Researcher: The target is a DUF2283 domain-containing protein from unclassified Planctomycetota: MDKTLKEIYELVSHFIKLPETKMWIDYDKEADVLYINFKRPQKATDSEMLDNGVLLRYKNDELVGITILEASKR

The starting nanobody, numbered sequentially, is: QVQLVESGGGVVQTGDSLMLSCTVSGHIPNIAALGWFRQTPRKQREFVAAITVSDGETIYGNSVKGRFTVSRDNAKNMVYLRMNSLKPEDTAVYFCAVFLESRNPYLFLLNPGYWGQGTQVTVSS

Folding the sequences together gives this model.
């Protein structure tokens, strides 16, 4: 089985448990930043940085995305 | 010459409030955000809060969210930190910071481009 397909199979059970049914995922490999957006266009008004470099991005109390800094170290 | 000058630090009691202010002078191109970080002896720098210059998005460290408020005065080139419900754990040197634009949104939060000399905040139990 192709390595890409194997990785996707391991993620399926986790994806279907999320409350969001649409998401856009972008990994910037050079910067090691993973973006997960739940809205398009995505624009945050306030954000919370967790101690581990995970940024919860909000628009008017609605979670619109998650930004993971130093993603490979998680 | 770029200068960041903090004021408003001091010694207060648990539960008190303080407001820090910072004047940013000199020419700084490509500012993404203004904000604050803090450091205690023997601990790494901790991000506290920032406000973006483009659209005013506020960003808070989880240890201060709900207690601290960051704001800025566009006309006076100043940034503020209102600190409510202070705890002994908030004791630190607080540094005003300028965060510079980077290719990746939010990556700038890891490393400020400029910071001041700092102002001491001490919270007694």
């Amino acid at each position: 089985m192709d390595k890409t397909l194997k990785e996707i199979y391991e993620l399926v059970s986790h994806f279907i448990k999320l409350p969001e049914t649409k998401m856009w995922i972008d990994y910037d490999k050079e910067a090691d930043v993973l973006y997960i957006n739940f809205k398009r266009p995505q624009k945050a008004t306030d954000s919370e940085m967790l101690d581990n470099g995970v940024l919860l991005r909000y628009k008017n109390d609605e979670l619109v995305g998650i930004t993971i800094l130093e993603a490979s170290k998680r | 010459q770029v200068q960041l000058v903090e004021s408003g630090g001091g010694v207060v009691q648990t539960g008190d409030s303080l407001m820090l202010s910072c004047t940013v002078s000199g020419h700084i191109p490509n500012i993404a955000a203004l904000g604050w970080f803090r450091q205690t002896p023997r601990k790494q720098r901790e991000f506290v809060a920032a406000i973006t210059v483009s659209d005013g998005e506020t960003i808070y460290g989880n240890s201060v969210k709900g207690r601290f408020t960051v704001s800025r005065d566009n006309a006076k080139n100043m940034v503020y930190l209102r600190m409510n419900s202070l705890k002994p754990e908030d004791t630190a040197v607080y540094f005003c910071a300028v965060f510079l634009e980077s290719r990746n949104p939010y990556l700038f939060l890891l490393n400020p481009g400029y910071w001041g000399q700092g102002t001491q905040v001490t919270v007694s139990s």

Modeller: All structures and binding effects here are computed, and would need confirming by experiment.

Researcher: What happens with R103N, L109S and L110S, all in the binder's CDR3?

Modeller: Predicted affinity falls sharply, and no reliable bound arrangement emerges. Binder Arg103 originally forms salt bridges with target Asp28 and Glu30, while the leucines rest against target Met49, Leu69 and Glu70. Small polar serines probably cannot replace that hydrophobic cover, though the three effects cannot be separated.

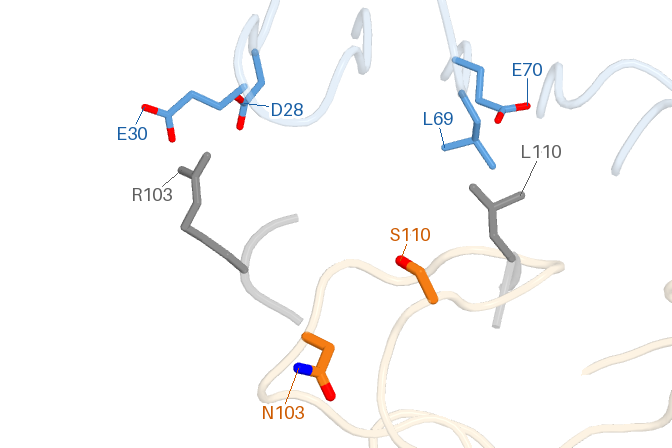
L110S and R103N are overlaid on the earlier pose, with old side chains gray, new ones orange, and target Asp28, Glu30, Leu69 and Glu70 blue. In every panel, a dashed line is a polar contact in that particular model; a bond that most other predictions lack is treated as absent in the text.

Researcher: What about E57M in CDR2, with Y106D and L110V in CDR3?

Modeller: These are expected to reduce affinity greatly, and the binder's placement becomes uncertain. In the starting design, Glu57 hydrogen-bonds to target Ser47, and Tyr106 lies against target Leu55, Arg57 and Thr67. Aspartate would put a short, charged group beside a leucine, plausibly a poor substitute for a broad ring.

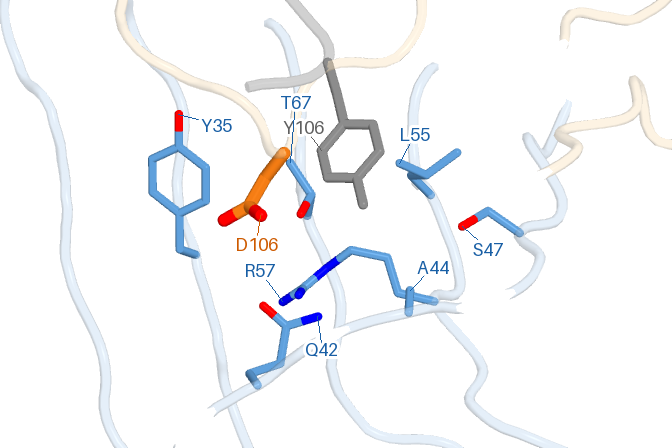
Y106D is overlaid on the earlier pose near target Leu55, Arg57 and Thr67.

Researcher: And L107E, L109E and L110T in CDR3?

Modeller: Predicted affinity is again far lower, with no dependable complex to inspect. Binder Leu107 only grazes target Ala31, Val33 and Leu69, while the other two leucines cover target Met49 and Leu69. These nonpolar partners probably offer little compensation for stripping water from glutamates.

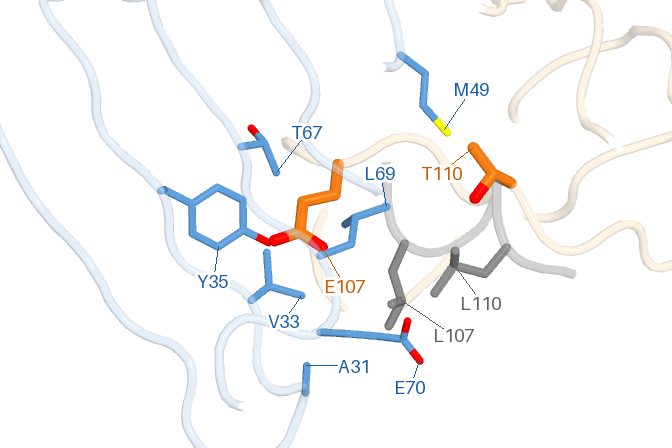
L107E and L110T are overlaid on the earlier pose near target Ala31, Val33, Leu69 and Glu70.

Researcher: How does T58H in CDR2 fare with R103Y and N104H in CDR3?

Modeller: Predicted affinity rises greatly, and this becomes the running best. Binder His58 keeps threonine's backbone hydrogen bonds to target Thr45 and Ser47. Binder Tyr103 gives up arginine's salt bridges and finds no lasting partner. At binder position 104, histidine keeps the hydrogen bond to target Asp28, loses the one to Tyr35, and settles against Glu30 and Ala31.

Target Tyr35 now bonds to the backbone of binder Pro105, and binder Leu109 reaches target Leu55, while CDR2 loses packing against target Lys43 and Asp46. A better-seated CDR3 may explain the gain, but no single change can take the credit.

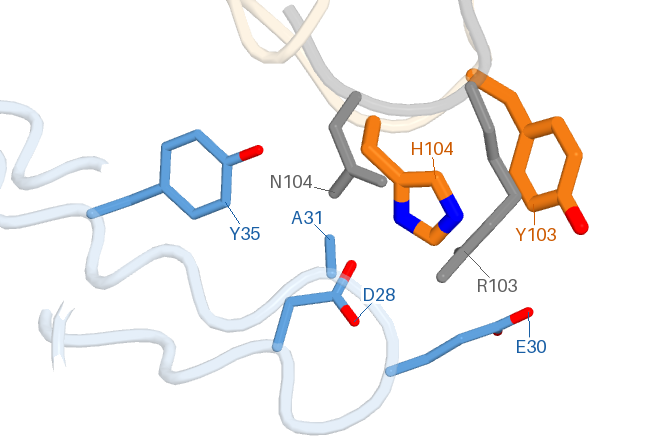
N104H and R103Y appear with target Asp28, Glu30, Ala31 and Tyr35.

Researcher: With those three carried forward, what do I59R in CDR2, Y106G and L107I do?

Modeller: They are expected to reduce affinity severely, leaving no trustworthy placement. Binder Ile59 previously sits against target Ser47, and Leu107 makes only glancing contact. Glycine removes the whole side chain that covers target Leu55, Arg57 and Thr67, and may also loosen the loop.

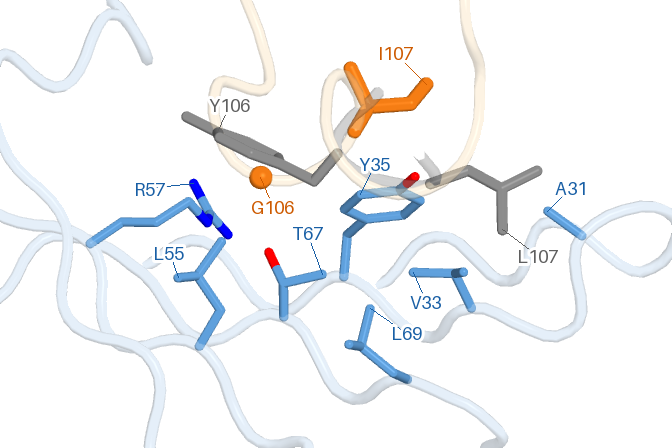
Y106G and L107I appear with target Val33, Leu55, Arg57 and Thr67.

Researcher: Suppose the changes are G56R and H58F in CDR2, plus Y106I?

Modeller: Predicted affinity falls steeply. Binder position 56 still just brushes target Thr45, and the backbone bonds at binder position 58 persist. Binder Ile106 meets target Tyr35 and Leu55 but loses Arg57 and Thr67, and nearby CDR3 packing thins. A new salt bridge from binder Glu57 to target Arg57 apparently cannot compensate.

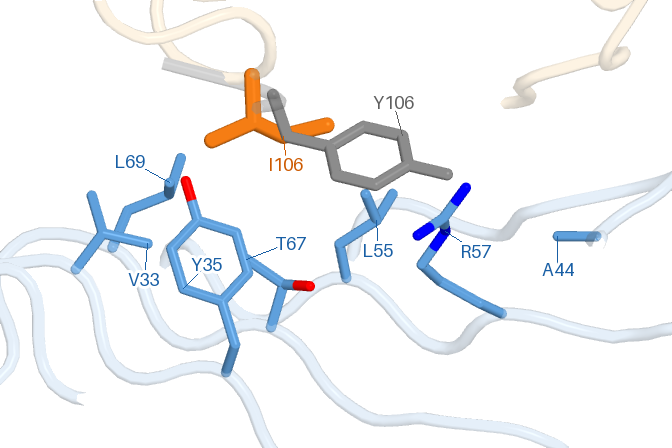
Y106I is shown with target Tyr35, Leu55, Arg57 and Thr67.

Researcher: What comes of E57L, Y106D and L110V?

Modeller: Predicted affinity is much lower, and the bound geometry is unresolved. Leucine cannot make glutamate's side-chain hydrogen bonds, aspartate lacks tyrosine's ring, and valine has less reach toward target Leu69 and Glu70. Any of these could contribute.

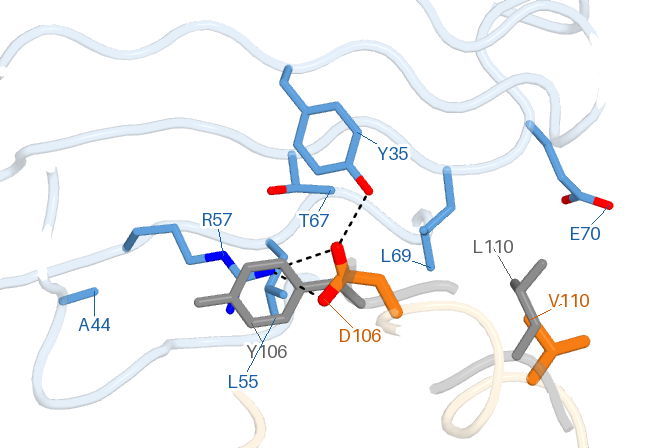
Y106D and L110V are shown with target Leu55, Arg57, Leu69 and Glu70.

Researcher: And a round with H58M, Y106Q and L110I?

Modeller: Predicted affinity falls. Binder Met58 preserves the backbone bonds, which seem indifferent to the side chain. Binder Gln106 touches target Leu55 and Arg57 and hydrogen-bonds to Thr67, but binder Ile110 holds only target Leu69, losing Glu70. The added hydrogen bond may be worth less than the packing surrendered.

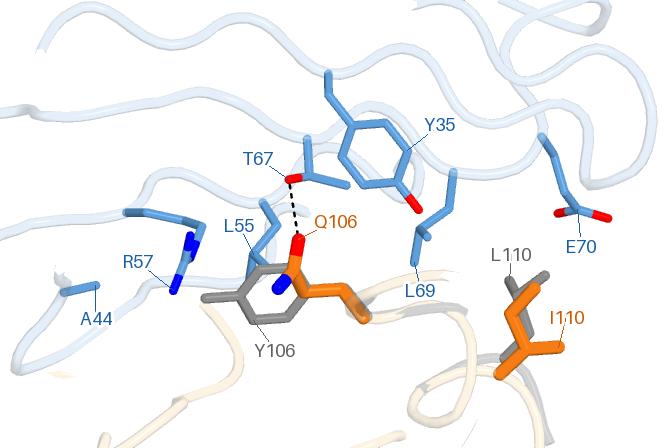
Y106Q and L110I appear beside target Leu55, Arg57, Thr67 and Leu69.

Researcher: How do D55A in CDR2, Y106N and L110M compare?

Modeller: Predicted affinity is lower than for the running best. Alanine drops a faint contact with target Lys43, while methionine retains target Leu69 and Glu70. Binder Asn106 hydrogen-bonds to target Thr67 but no longer lies against Arg57, again suggesting that a small amide cannot stand in for the ring.

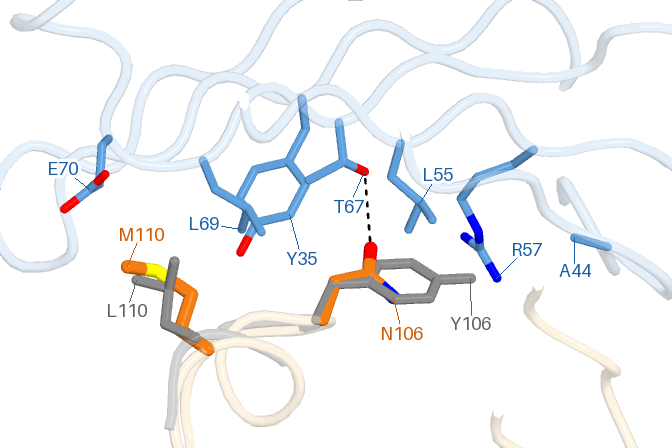
Y106N and L110M appear beside target Arg57, Thr67, Leu69 and Glu70.

Researcher: What follows from Y103R, H104S and L107Y?

Modeller: They are expected to enhance affinity, and all three enter the running best. Binder Tyr107 rests on target Ala31 and Val33, which leucine only skimmed. Binder Ser104 keeps the hydrogen bond to target Asp28 without histidine's packing, and the restored binder Arg103 has no persistent contact. Fuller coverage of the nonpolar patch is a plausible cause, though it is not isolated.

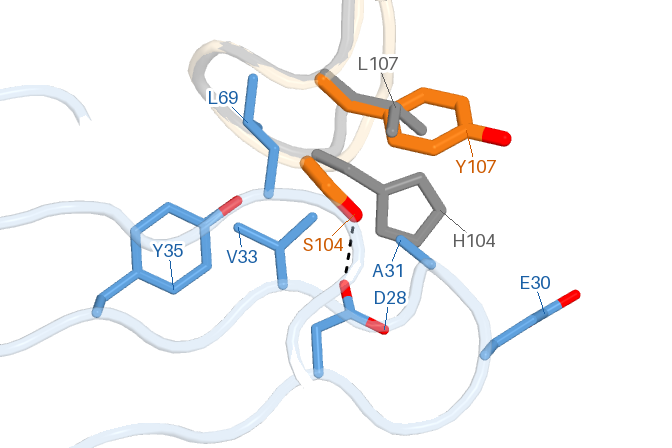
H104S and L107Y are drawn with target Asp28, Ala31 and Val33.

Researcher: On that design, what about Y106I, L109I and L110R?

Modeller: Predicted affinity falls a long way. Binder Ile106 loses target Arg57, and binder Ile109 loses target Leu55. In the binder's framework, Phe47 also leaves target Met49. Binder Arg110 gains a salt bridge to target Glu70, but the lost packing seems to outweigh it.

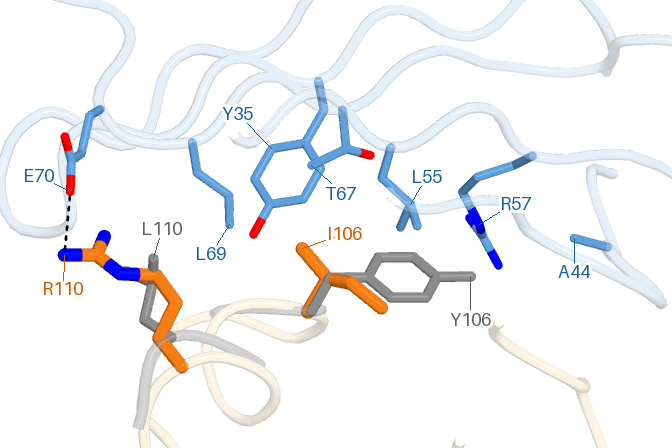
Y106I and L110R are drawn with target Leu55, Arg57, Leu69 and Glu70.

Researcher: And S104M, Y106L and L109F?

Modeller: Predicted affinity is far lower. Binder Met104 trades the hydrogen bond to target Asp28 for contact with Ala31. Binder Leu106 keeps tyrosine's partners, but Phe109 loses target Leu55, and packing elsewhere on target Met49, Tyr35 and Glu70 disappears. Shape appears to matter as well as hydrophobicity.

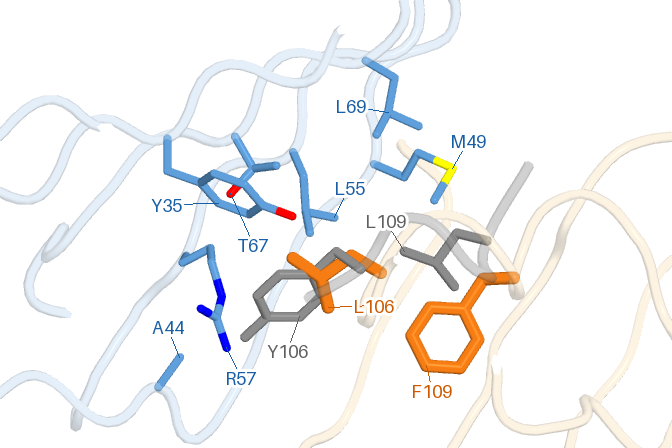
Y106L and L109F are shown near target Met49, Leu55, Arg57 and Thr67.

Researcher: Where do Y106F, Y107V and L109I lead?

Modeller: To lower predicted affinity. Binder Phe106 keeps the ring's contacts, and Ile109 adds target Leu69, but binder Val107 scarcely reaches target Ala31 and Val33. That fits a need for a larger side chain there, although the missing hydroxyl at binder position 106 could also matter.

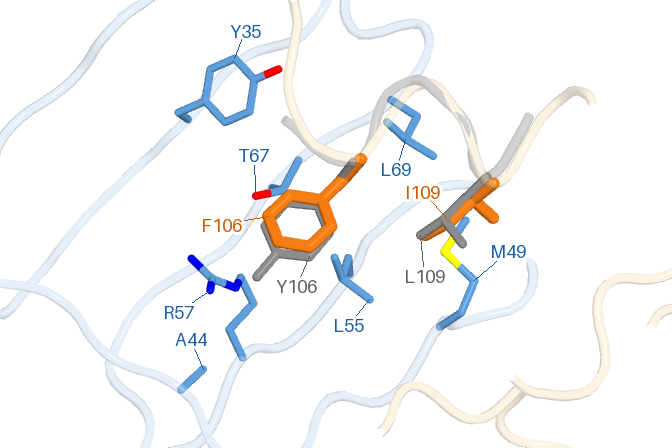
Y106F and L109I are shown near target Met49, Leu55, Thr67 and Leu69.

Researcher: What is the effect of I59T, P105L and Y107F?

Modeller: These are expected to reduce affinity greatly, which the contacts do not explain. Binder Thr59 adds a hydrogen bond to target Ser47, binder Leu105 keeps proline's interactions with target Tyr35, and binder Phe107 still covers target Ala31 and Val33. Losing proline's restraint on CDR3 is one possibility.

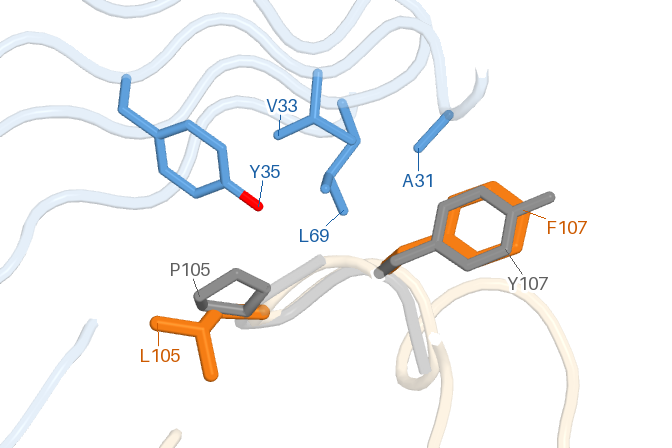
Y107F and P105L appear with target Ala31, Val33 and Tyr35.

Researcher: How about I59L, Y106W and L109F?

Modeller: Predicted affinity falls sharply. Target Leu55 gains contact with binder Leu59 but loses it at binder position 109. Binder Trp106 misses target Thr67, and binder Tyr107 slips off target Val33. The bulkier rings may disturb how the loop fits.

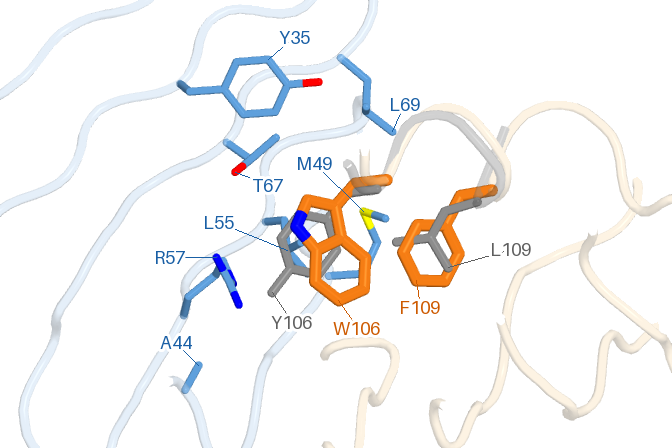
Y106W and L109F appear with target Met49, Leu55, Arg57 and Thr67.

Researcher: And E57S, Y106F and L110M?

Modeller: Predicted affinity is much lower, so the running best stands. Binder Phe106 and Met110 keep their predecessors' partners, whereas Ser57 retains only target Thr45, losing Ala44 and the hydrogen bond to Ser47. Glutamate's reach may matter, though the other changes could carry costs of their own.

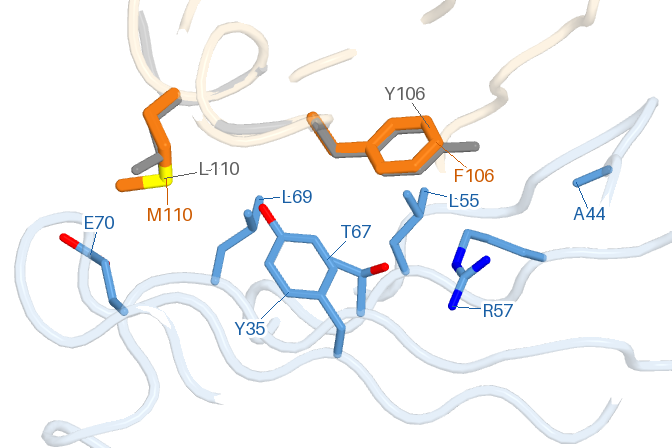
Y106F and L110M are drawn beside target Leu55, Arg57, Leu69 and Glu70.

Researcher: Which design is best overall?

Modeller: The one carrying T58H, N104S and L107Y relative to the start, with Arg103 restored. Its predicted affinity is far higher than the starting design's, and its interface is modelled with moderate confidence: QVQLVESGGGVVQTGDSLMLSCTVSGHIPNIAALGWFRQTPRKQREFVAAITVSDGEHIYGNSVKGRFTVSRDNAKNMVYLRMNSLKPEDTAVYFCAVFLESRSPYYFLLNPGYWGQGTQVTVSS

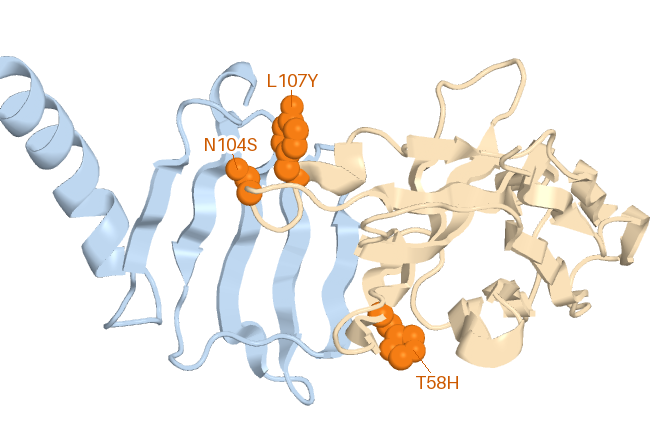
The final complex shows the target in pale blue and the binder in pale orange, with side chains that differ from the start as orange spheres.

Researcher: What does this target want from a binder?

Modeller: The predictions favor backbone pairing of binder positions 58, 60 and 62 with the target strand through Thr45, Ser47 and Met49. Around it, binder Glu57 hydrogen-bonds to target Ser47, binder Phe47 covers target Met49, and binder Asp55 and Lys65 form salt bridges with target Lys43 and Glu48.

In CDR3, they favor a hydrogen-bonding side chain at 104 for target Asp28, proline at 105 against target Tyr35, and tyrosine at 106 across target Leu55, Arg57 and Thr67. Tyrosine at 107 suits target Ala31 and Val33, while leucines at 109 and 110 cover target Met49, Leu55 and Leu69.

They disfavor making those leucines polar, crowding the loop with larger rings, or trading packing for an extra salt bridge. Every round replacing binder Tyr106 lowers predicted affinity, although the changes always come in groups, so each single-position preference remains an inference.